Supplementary Note: Sequence changes in an antibody Fv directed at a Rap1a immunity protein domain-containing protein from Marichromatium

Target, Rap1a immunity protein domain-containing protein: MRSTPSLRQRLLTACLLPLLAAPALALERQDFDYETTRNLYNICSVPSGDAHAMTAALACRAFIEATMQYHDAVSAHEALEPLVCHPPKATLADAQAAFLDWAGKHADEGSLMDEVPVKGVVRALAERYPCR
Starting antibody Fv (H:, heavy chain; L:, light chain; residues numbered sequentially along each chain): VH: QVQLQQSDAELVKPGASVKISCKASGYIYAFYAIHWVKQKPEQGLEWIGYIFLEFGITKYNEKFKGKATLTADKSSSTAYMQLNSLTSEDSAVYFCKMGIKGYWGQGTTLTVSS VL: DIVMTQSQKFMSTSLGNRVSVTCKASQNVGNSVAWFQQKPGQSPKTLIYSASNRASGVPDRFTGSGSGTDFTLTINNVQSEDLAEYFCQQSWDGPRTFGGGTKLEIK

Backbone model:
């Protein structure tokens, strides 16, 4: 009988593959100043297990809802071309998901992520819900 | 007092390009699109497309894709329309407008003549 | 593309009369119709938007009506300054499209 050290080494090496740990997004006090789209992205990205998850979720939802209510009211009142055309069944959760997806794709683009967060929300929703 | 001020009339040769401007002033309350409209003598109006000034987002009438290119300079509140590969069929008055309520530019006459 | 049809290219009337300019859409466009006035040598001016809403500064003798496919611009008590061409436009879907226009003459 031959025991081969190479078989044990191969099994141990395969079993020692590192677990990837992604850093959690850091929420900072300045994110709630709403100066940039990145600030809002940080707020909207807080994981459900975070100590501030409920506060961040409410802040994210309130901002997106307020942005869309103002967009819709002003577009209608001023007879302007709308940027965003919601389907009747689109929810606030759908809007938040669209913003997170868009901001994640553009996370390294300072030219977009440094704009005021109203512009980031509008860009994301205009891409997801374009007008006919 | 919303005002749309367009650039002066152009006389150009076939095959050239031209860039027409539309400067918006007096509106600060919302994001808006600038629409472009073509009118030939004794013919109706044709919609070319729009650009959202602040975002650079555009929509074109398919008929004018490749002919017209819409751009904007948000720092000067100015929209631009470039018309390429000009022919006599491009001779017209071109208007910009904001919104549906009735903010129209004064028009820019383009004459393409050999 | 949605076709907007103004069946009357020319209309003639007298001062003080009532005239109606019609516009028919090739499909339902809801109330997404505007009416424009263009006087000779001038840019268009918006009269009516959203089928029936009068634009700022437009006299109340101009009224818009209709929905769906059939739209009407009514001019009551026609004045000499109403000498113009009148266009409808839809903004419901696809490229914005205009009617062919109706030229109003004042006798």
């Amino acid at each position: 009988m031959r025991s081969t050290p190479s078989l044990r080494q191969r099994l141990l090496t395969a079993c020692l593959l590192p677990l990837l740990a992604a850093p959690a997004l850091a929420l900072e006090r300045q994110d709630f100043d709403y100066e940039t789209t990145r600030n809002l992205y940080n707020i909207c990205s807080v994981p459900s297990g975070d100590a501030h998850a409920m506060t961040a979720a409410l802040a994210c939802r309130a901002f997106i809802e307020a942005t869309m209510q103002y967009h819709d009211a002003v577009s209608a009142h001023e007879a302007l071309e709308p940027l965003v055309c919601h389907p009747p069944k689109a929810t606030l959760a759908d809007a938040q998901a669209a913003f997170l997806d868009w901001a994640g794709k553009h996370a390294d683009e300072g030219s977009l992520m440094d704009e005021v967060p109203v512009k980031g929300v509008v860009r994301a929703l205009a891409e997801r819900y374009p007008c006919r | 007092q919303v005002q749309l001020q367009q650039s002066d009339a152009e006389l150009v040769k076939p095959g050239a390009s031209v860039k027409i401007s539309c400067k918006a002033s007096g509106y600060i309350y919302a994001f808006y699109a600038i629409h472009w409209v073509k009118q030939k003598p004794e013919q109706g109006l044709e919609w070319i497309g729009y650009i959202f000034l602040e975002f650079g987002i555009t929509k074109y009438n398919e008929k004018f894709k490749g002919k017209a290119t819409l751009t904007a300079d948000k720092s000067s509140s100015t929209a631009y329309m470039q018309l390429n590969s000009l022919t006599s069929e491009d001779s017209a008055v071109y208007f910009c407008k904001m919104g549906i309520k009735g903010y129209w530019g004064q028009g820019t006459t383009l004459t393409v003549s050999s | 593309d949605i076709v907007m049809t103004q069946s009357q290219k020319f209309m003639s009337t007298s001062l003080g009369n009532r005239v109606s300019v019609t516009c028919k859409a090739s499909q339902n466009v809801g109330n997404s119709v505007a009416w424009f006035q263009q006087k000779p040598g001038q840019s268009p001016k918006t009269l009516i938007y959203s089928a029936s809403n009068r634009a700022s500064g437009v006299p109340d003798r101009f009224t818009g009506s209709g929905s769906g496919t059939d739209f009407t611009l009514t001019i009551n008590n026609v004045q000499s300054e109403d000498l113009a061409e009148y266009f409808c436009q839809q903004s419901w879907d696809g490229p914005r499209t205009f009617g062919g226009g109706t030229k109003l003459e004042i006798k």

The structures are computed models, and every verdict on binding is likewise a computed prediction about the interface; nothing here was measured.

1. The change was L:W92Y, in CDR-L3. In the starting sequence, which served as the first parent sequence, L:Trp92 packed against Arg132 of the target, a loop residue at the end of the chain. The model predicted that L:W92Y rendered the binder more potent at binding the target, and the change was kept. L:Tyr92 made only light contact with target Arg132, but the neighboring L:Asp93 now formed a salt bridge with that same arginine. A plausible reason is that the smaller ring left more room for this pairing of opposite charges.

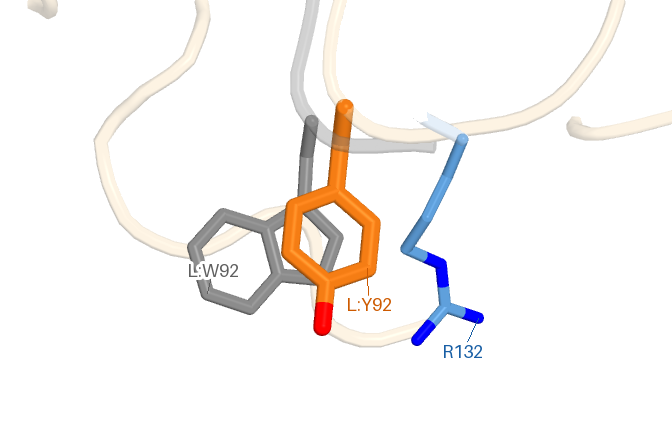
Close-up of L:W92Y with Arg132 of the target; the old side chain is gray, the new one orange and the target blue. Dashes in these pictures mark polar contacts in a single prediction; the description keeps to bonds found in a majority of the models.

2. Two changes were made together, H:Y32V + H:I100L, in CDR-H1 and CDR-H3. H:Tyr32 had touched target Leu80 only lightly. H:Ile100 had packed on target Ala79 and shared a backbone-to-backbone hydrogen bond with it. Per the model, H:Y32V + H:I100L probably enhanced recognition of the target, and both changes were carried forward. H:Leu100 kept the hydrogen bond and the packing on Ala79, and also packed on Leu80 and Glu81. H:Val32 still met Leu80 only lightly. Nearby, H:Tyr29 gained packing on target Val74 and Glu78 and a hydrogen bond to Glu78. Against this, H:Phe31 no longer packed on Val118, H:Ala33 lost its packing on Glu81, and H:Lys59 lost its hydrogen bond to the backbone of Arg132. The broader nonpolar contact of H:Leu100 is a likely contributor, but the pair was not separated, so neither change can be credited alone.

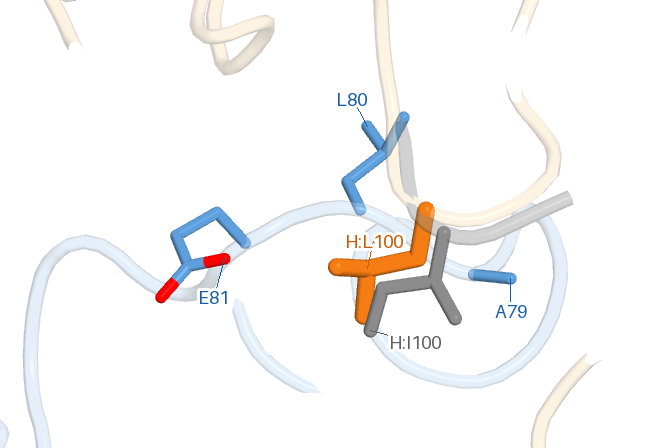
Close-up of H:I100L with Ala79, Leu80 and Glu81 of the target.

3. The change was L:R96Y, in CDR-L3. In the parent sequence, L:Arg96 formed a salt bridge with target Glu81, and its side chain hydrogen-bonded to the backbone of target Arg132. The binder bearing L:R96Y was predicted to underperform the parent sequence, and L:Arg96 was retained. L:Tyr96 preserved the hydrogen bond to the backbone of Arg132 but not the salt bridge. H:His35 gained packing on Glu81 and a hydrogen bond to it, while H:Tyr50 lost its packing on Glu81 and H:Lys101 lost its packing on Ala79. The simplest inference is that tyrosine, being uncharged, could not replace the pairing of arginine with the acidic Glu81.

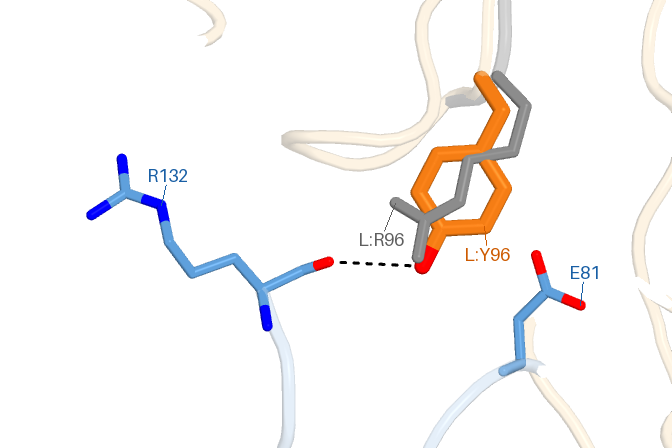
Close-up of L:R96Y with Glu81 and Arg132 of the target.

4. The change was H:F31R, in CDR-H1. H:Phe31 had packed on a group of target side chains: Tyr70, His71 and Val74 in one helix, Val122 in another, and Leu83 in a loop. The H:F31R variant, set against the parent sequence, was predicted to be a weaker binder of the target, so H:Phe31 stayed. The side chain of H:Arg31 hydrogen-bonded to target Ser75 and to the backbone of Glu81, and it packed on Leu80 and Leu83. The contacts with Tyr70, His71, Val74 and Val122 were gone, although H:Ala33 and H:His35 now packed on Glu81. The new polar contacts probably did not make up for the loss of an aromatic, nonpolar side chain among largely nonpolar neighbors.

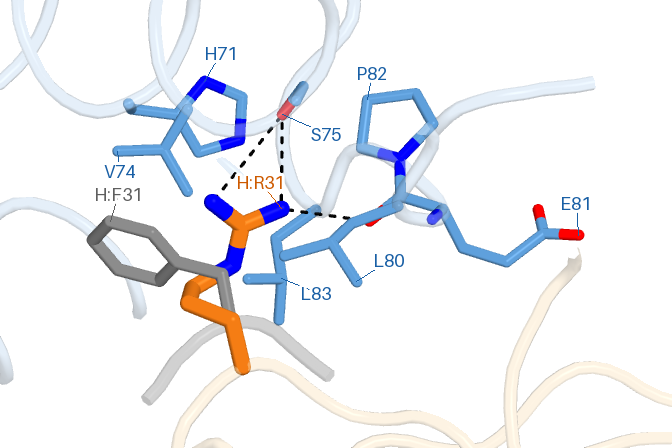
Close-up of H:F31R with His71, Val74, Ser75, Leu80, Glu81, Pro82 and Leu83 of the target.

5. The change was H:A30I, again in CDR-H1. H:Ala30 had no lasting contact with the target in the parent sequence. The model predicted that H:A30I rendered the binder more potent at binding the target, and isoleucine was carried forward. H:Ile30 came into slight contact with target Val118 and Lys119, two neighboring helix residues. H:Val32 now packed more firmly on Leu80, whereas H:Tyr29 lost its hydrogen bond to Glu78. The larger nonpolar side chain may have covered a little more of the target, though contacts this slight explain the result only in part.

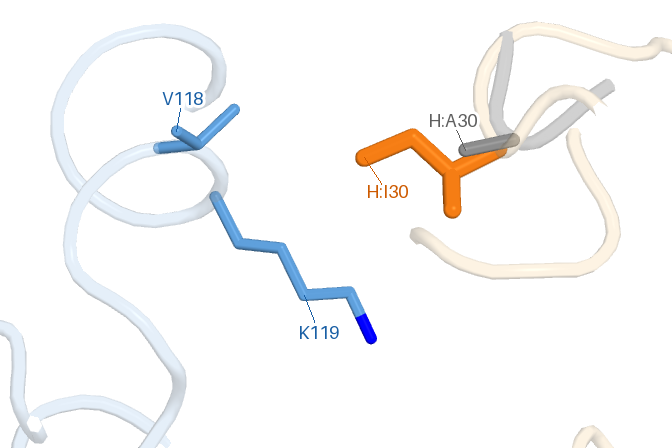
Close-up of H:A30I with Val118 and Lys119 of the target.

6. The change was H:F52Y, in CDR-H2. H:Phe52 had packed on target Glu81 and Leu83. Per the model, H:F52Y probably left recognition of the target intact; the parent sequence was kept. H:Tyr52 held the same packing, and its side chain added hydrogen bonds to the backbone of Glu81 and Pro82. L:Tyr92 also packed on Arg132. At the same time, H:Lys101 lost both its packing on target Glu78 and its salt bridge with it. The polar contacts gained at position 52 may have been offset by those lost at H:Lys101.

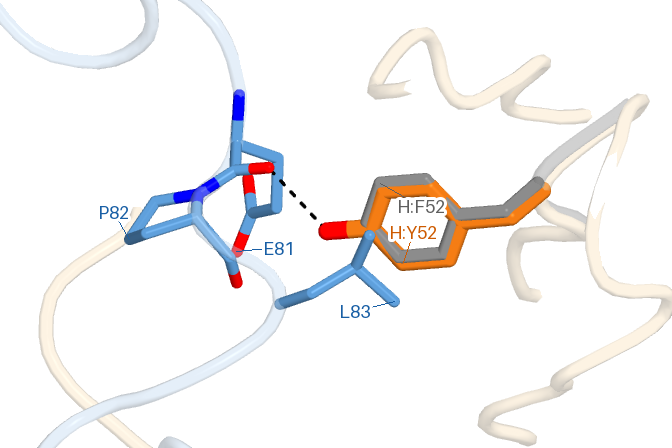
Close-up of H:F52Y with Glu81, Pro82 and Leu83 of the target.

7. Two changes were made together in CDR-L3, L:S91Y + L:G94S. L:Ser91 had no lasting contact with the target, and L:Gly94 only brushed Arg132. The binder bearing L:S91Y + L:G94S was predicted to perform like the parent sequence, and neither change was adopted. L:Tyr91 still made no lasting contact. The side chain of L:Ser94 hydrogen-bonded to the backbone of target Arg132. Elsewhere, H:Ala33 packed on Glu81, H:Lys59 hydrogen-bonded to the backbone of Cys131 and L:Tyr92 packed on Arg132, while the salt bridge between H:Lys101 and Glu78 was lost. On contacts alone a gain might have been expected, and the model offers no clear reason why none appeared.

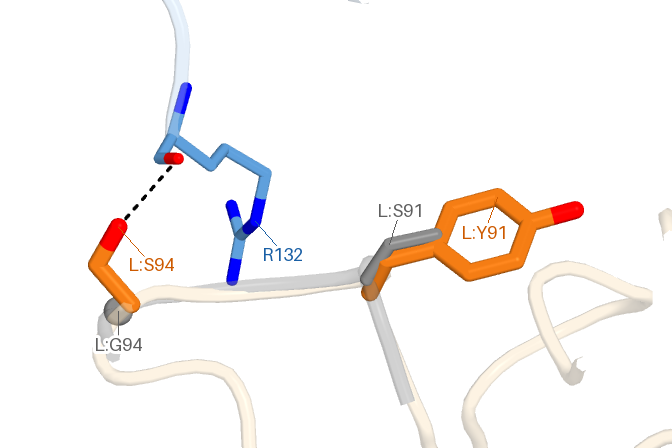
Close-up of L:S91Y and L:G94S with Arg132 of the target.

8. Two changes were made together in CDR-H2, H:F52I + H:I57F. H:Phe52 had packed on target Glu81 and Leu83, and H:Ile57 had lightly touched Leu83 and Ala126. The H:F52I + H:I57F variant, set against the parent sequence, was predicted to be a weaker binder of the target, and both original residues were retained. H:Ile52 packed on Leu83 but no longer on Glu81. H:Phe57 packed on Leu83, Arg123 and Ala126. H:Glu54 gained packing on Lys119, and L:Tyr92 gained packing on Arg132 and a hydrogen bond to it. Loss of the aromatic ring at position 52 is one possible cause, since H:F52Y kept a ring and held level, but the effect of H:I57F was not isolated.

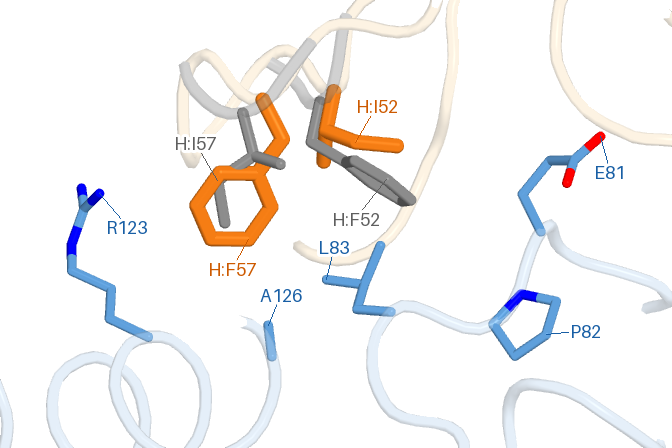
Close-up of H:F52I and H:I57F with Glu81, Pro82, Leu83, Arg123 and Ala126 of the target.

9. The change was L:S91Y alone, in CDR-L3, at a position where serine had no lasting contact with the target. The model predicted that L:S91Y rendered the binder neither more nor less potent at binding the target, and serine stayed. L:Tyr91 made no lasting contact either. The side chain at this position probably lies too far from the target for its size or polarity to matter much.

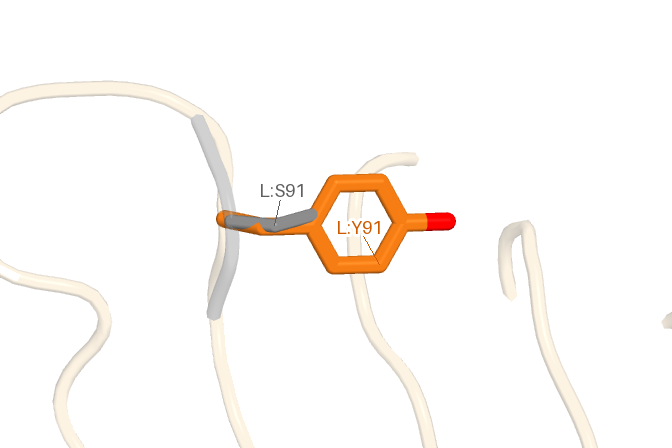
Close-up of L:S91Y, where no target residue is close enough to be drawn.

10. The change was H:V32I, in CDR-H1. H:Val32 had packed on target Leu80. Per the model, H:V32I probably left recognition of the target intact, and valine was kept. H:Ile32 packed on the same leucine, and H:Ala33 gained packing on Glu81. Both side chains are nonpolar and similar in shape, which fits the unchanged prediction.

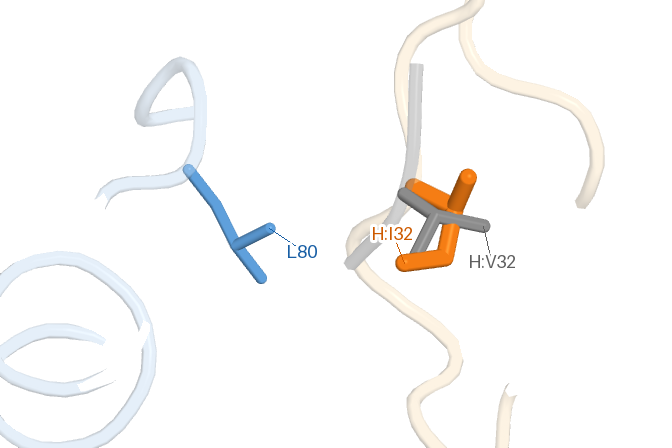
Close-up of H:V32I with Leu80 of the target.

11. Two changes were made together, H:V32I + H:F55D, in CDR-H1 and CDR-H2. H:Val32 had packed on target Leu80. H:Phe55 had packed on Leu83, Lys119, Val122 and Arg123, and its backbone had hydrogen-bonded to Arg123. The binder bearing H:V32I + H:F55D was predicted to underperform the parent sequence by a wide margin, and neither change was kept. The model gave no reliable placement of this variant on the target, so its new contacts cannot be read. Because H:V32I alone had held level, the evidence points to H:F55D. The probable reason is that a small, charged aspartate cannot supply the broad nonpolar surface of phenylalanine.

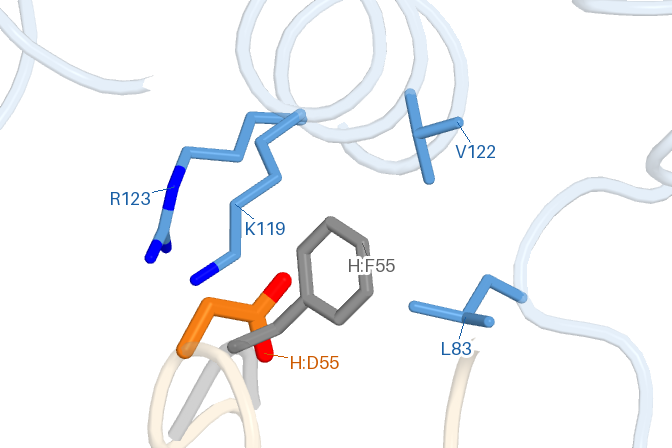
Close-up of H:F55D, with the variant laid onto the earlier design's pose, and Leu83, Lys119, Val122 and Arg123 of the target.

12. Two changes were made together, H:I28T + H:E54D, in CDR-H1 and CDR-H2. H:Ile28 had no lasting contact with the target. H:Glu54 had formed a salt bridge with target Lys119 through its side chain and a hydrogen bond to the same residue through its backbone. The H:I28T + H:E54D variant, set against the parent sequence, was predicted to be an equivalent binder of the target, and the parent sequence was kept. H:Thr28 made no lasting contact. H:Asp54 retained the backbone hydrogen bond but not the salt bridge, perhaps because aspartate is shorter than glutamate. The salt bridge between H:Lys101 and Glu78 was also absent.

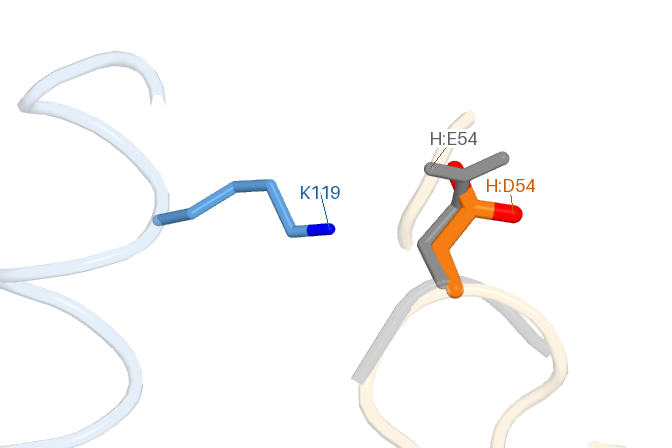
Close-up of H:E54D, from the pair H:I28T + H:E54D, with Lys119 of the target.

13. The change was H:E54D alone, at the same CDR-H2 position, where glutamate had made the salt bridge and backbone hydrogen bond to target Lys119. The model predicted that H:E54D rendered the binder neither more nor less potent at binding the target, and glutamate stayed. Again the backbone hydrogen bond remained and the salt bridge did not. H:Lys74 was no longer held close to the like-charged Arg123 of the target. Easing that repulsion may have balanced the lost salt bridge.

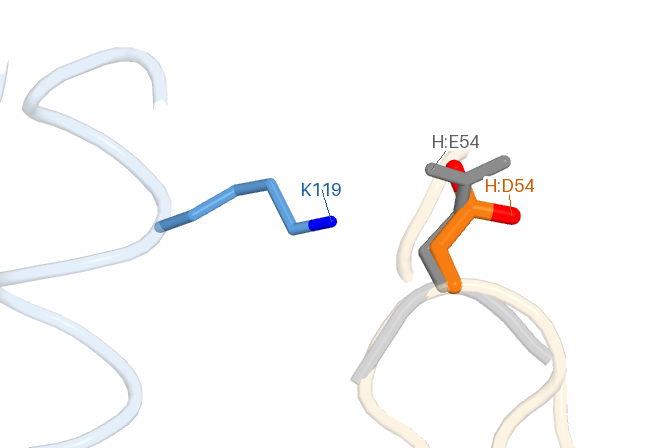
Close-up of H:E54D as a single change, with Lys119 of the target.

14. Two changes were made together, H:I28T + H:F52Y, in CDR-H1 and CDR-H2. H:Ile28 had no lasting contact with the target, and H:Phe52 had packed on Glu81 and Leu83. Per the model, H:I28T + H:F52Y probably left recognition of the target intact, and neither change was taken up. H:Thr28 remained without lasting contact. H:Tyr52 again packed on Glu81 and Leu83 while its side chain hydrogen-bonded to the backbone of Glu81 and Pro82. The salt bridge between H:Lys101 and Glu78 was lost, as was the close approach of H:Lys74 to Arg123. As with H:F52Y alone, gains at position 52 were probably offset by the loss at H:Lys101.

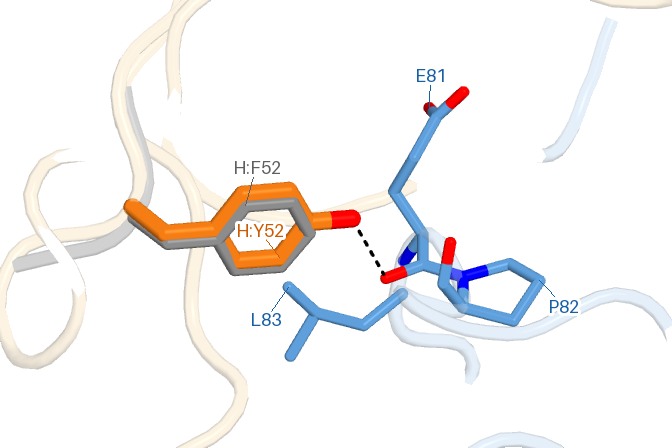
Close-up of H:F52Y, from the pair H:I28T + H:F52Y, with Glu81, Pro82 and Leu83 of the target.

15. The change was L:G94Y, in CDR-L3. L:Gly94 had only brushed target Arg132. The binder bearing L:G94Y was predicted to underperform the parent sequence, and glycine was retained. L:Tyr94 itself packed on Glu81, Cys131 and Arg132 and hydrogen-bonded to Glu81. H:Tyr29 gained a hydrogen bond to Glu78, H:His35 gained one to Glu81, and H:Ala33 packed on Glu81. In exchange, H:Phe31 lost its packing on Leu83, H:Val32 lost its packing on Leu80, and L:Arg96 lost its hydrogen bond to the backbone of Arg132. The bulk of tyrosine may have disturbed these established contacts.

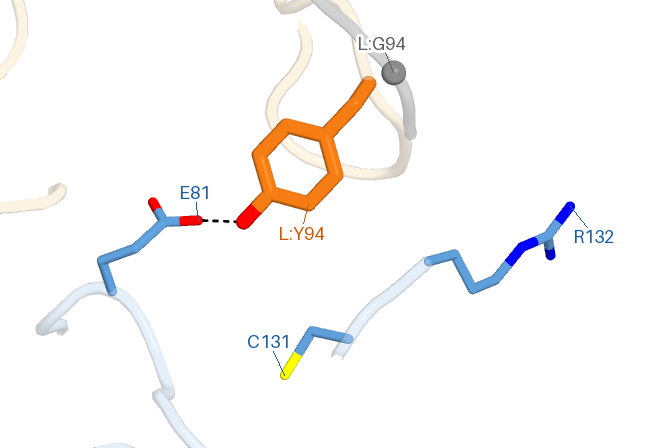
Close-up of L:G94Y with Glu81, Cys131 and Arg132 of the target.

The best design overall was the parent sequence established in round 5, which combined L:W92Y, H:Y32V, H:I100L and H:A30I. It was predicted to bind far better than the starting sequence, with a confidently modelled interface.

Final antibody Fv: VH: QVQLQQSDAELVKPGASVKISCKASGYIYIFVAIHWVKQKPEQGLEWIGYIFLEFGITKYNEKFKGKATLTADKSSSTAYMQLNSLTSEDSAVYFCKMGLKGYWGQGTTLTVSS VL: DIVMTQSQKFMSTSLGNRVSVTCKASQNVGNSVAWFQQKPGQSPKTLIYSASNRASGVPDRFTGSGSGTDFTLTINNVQSEDLAEYFCQQSYDGPRTFGGGTKLEIK

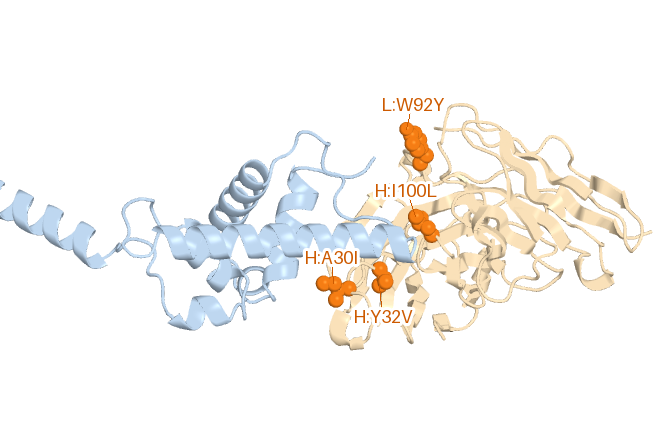
The whole final complex, with the target pale blue, the binder pale orange and the side chains that differ from the start shown as orange spheres.

For this target, the predictions favor a nonpolar core in the heavy chain, flanked by matched charges. Position H:31 favored phenylalanine over arginine, against Tyr70, His71, Val74, Leu83 and Val122. Position H:55 appeared to need phenylalanine, and aspartate there is to be avoided. At H:52 an aromatic residue, phenylalanine or tyrosine, was the safer choice; isoleucine was tried only alongside H:I57F, so the case against it is tentative. Position H:30 favored isoleucine over alanine. Leucine at H:100 and valine at H:32 arrived together, so their separate worth is unknown, although isoleucine served as well as valine at H:32.

In the light chain, the predictions favored arginine at L:96, opposite Glu81, and tyrosine over tryptophan at L:92, beside the pairing of L:Asp93 with Arg132. Position L:94 favored a small residue: glycine was kept, serine held level when paired with L:S91Y, and tyrosine was unfavorable despite its added contacts.

Not every charge pair counted equally. Aspartate matched glutamate at H:54 even without the salt bridge to Lys119, and several variants that lost the link between H:Lys101 and Glu78 still held level. Positions L:91 and H:28, without lasting contact, tolerated the changes tried, though H:I28T was tested only in pairs. The predictions therefore favor preserving the nonpolar core and the L:Arg96 charge pairing before adding bulk or new polar contacts at the edge.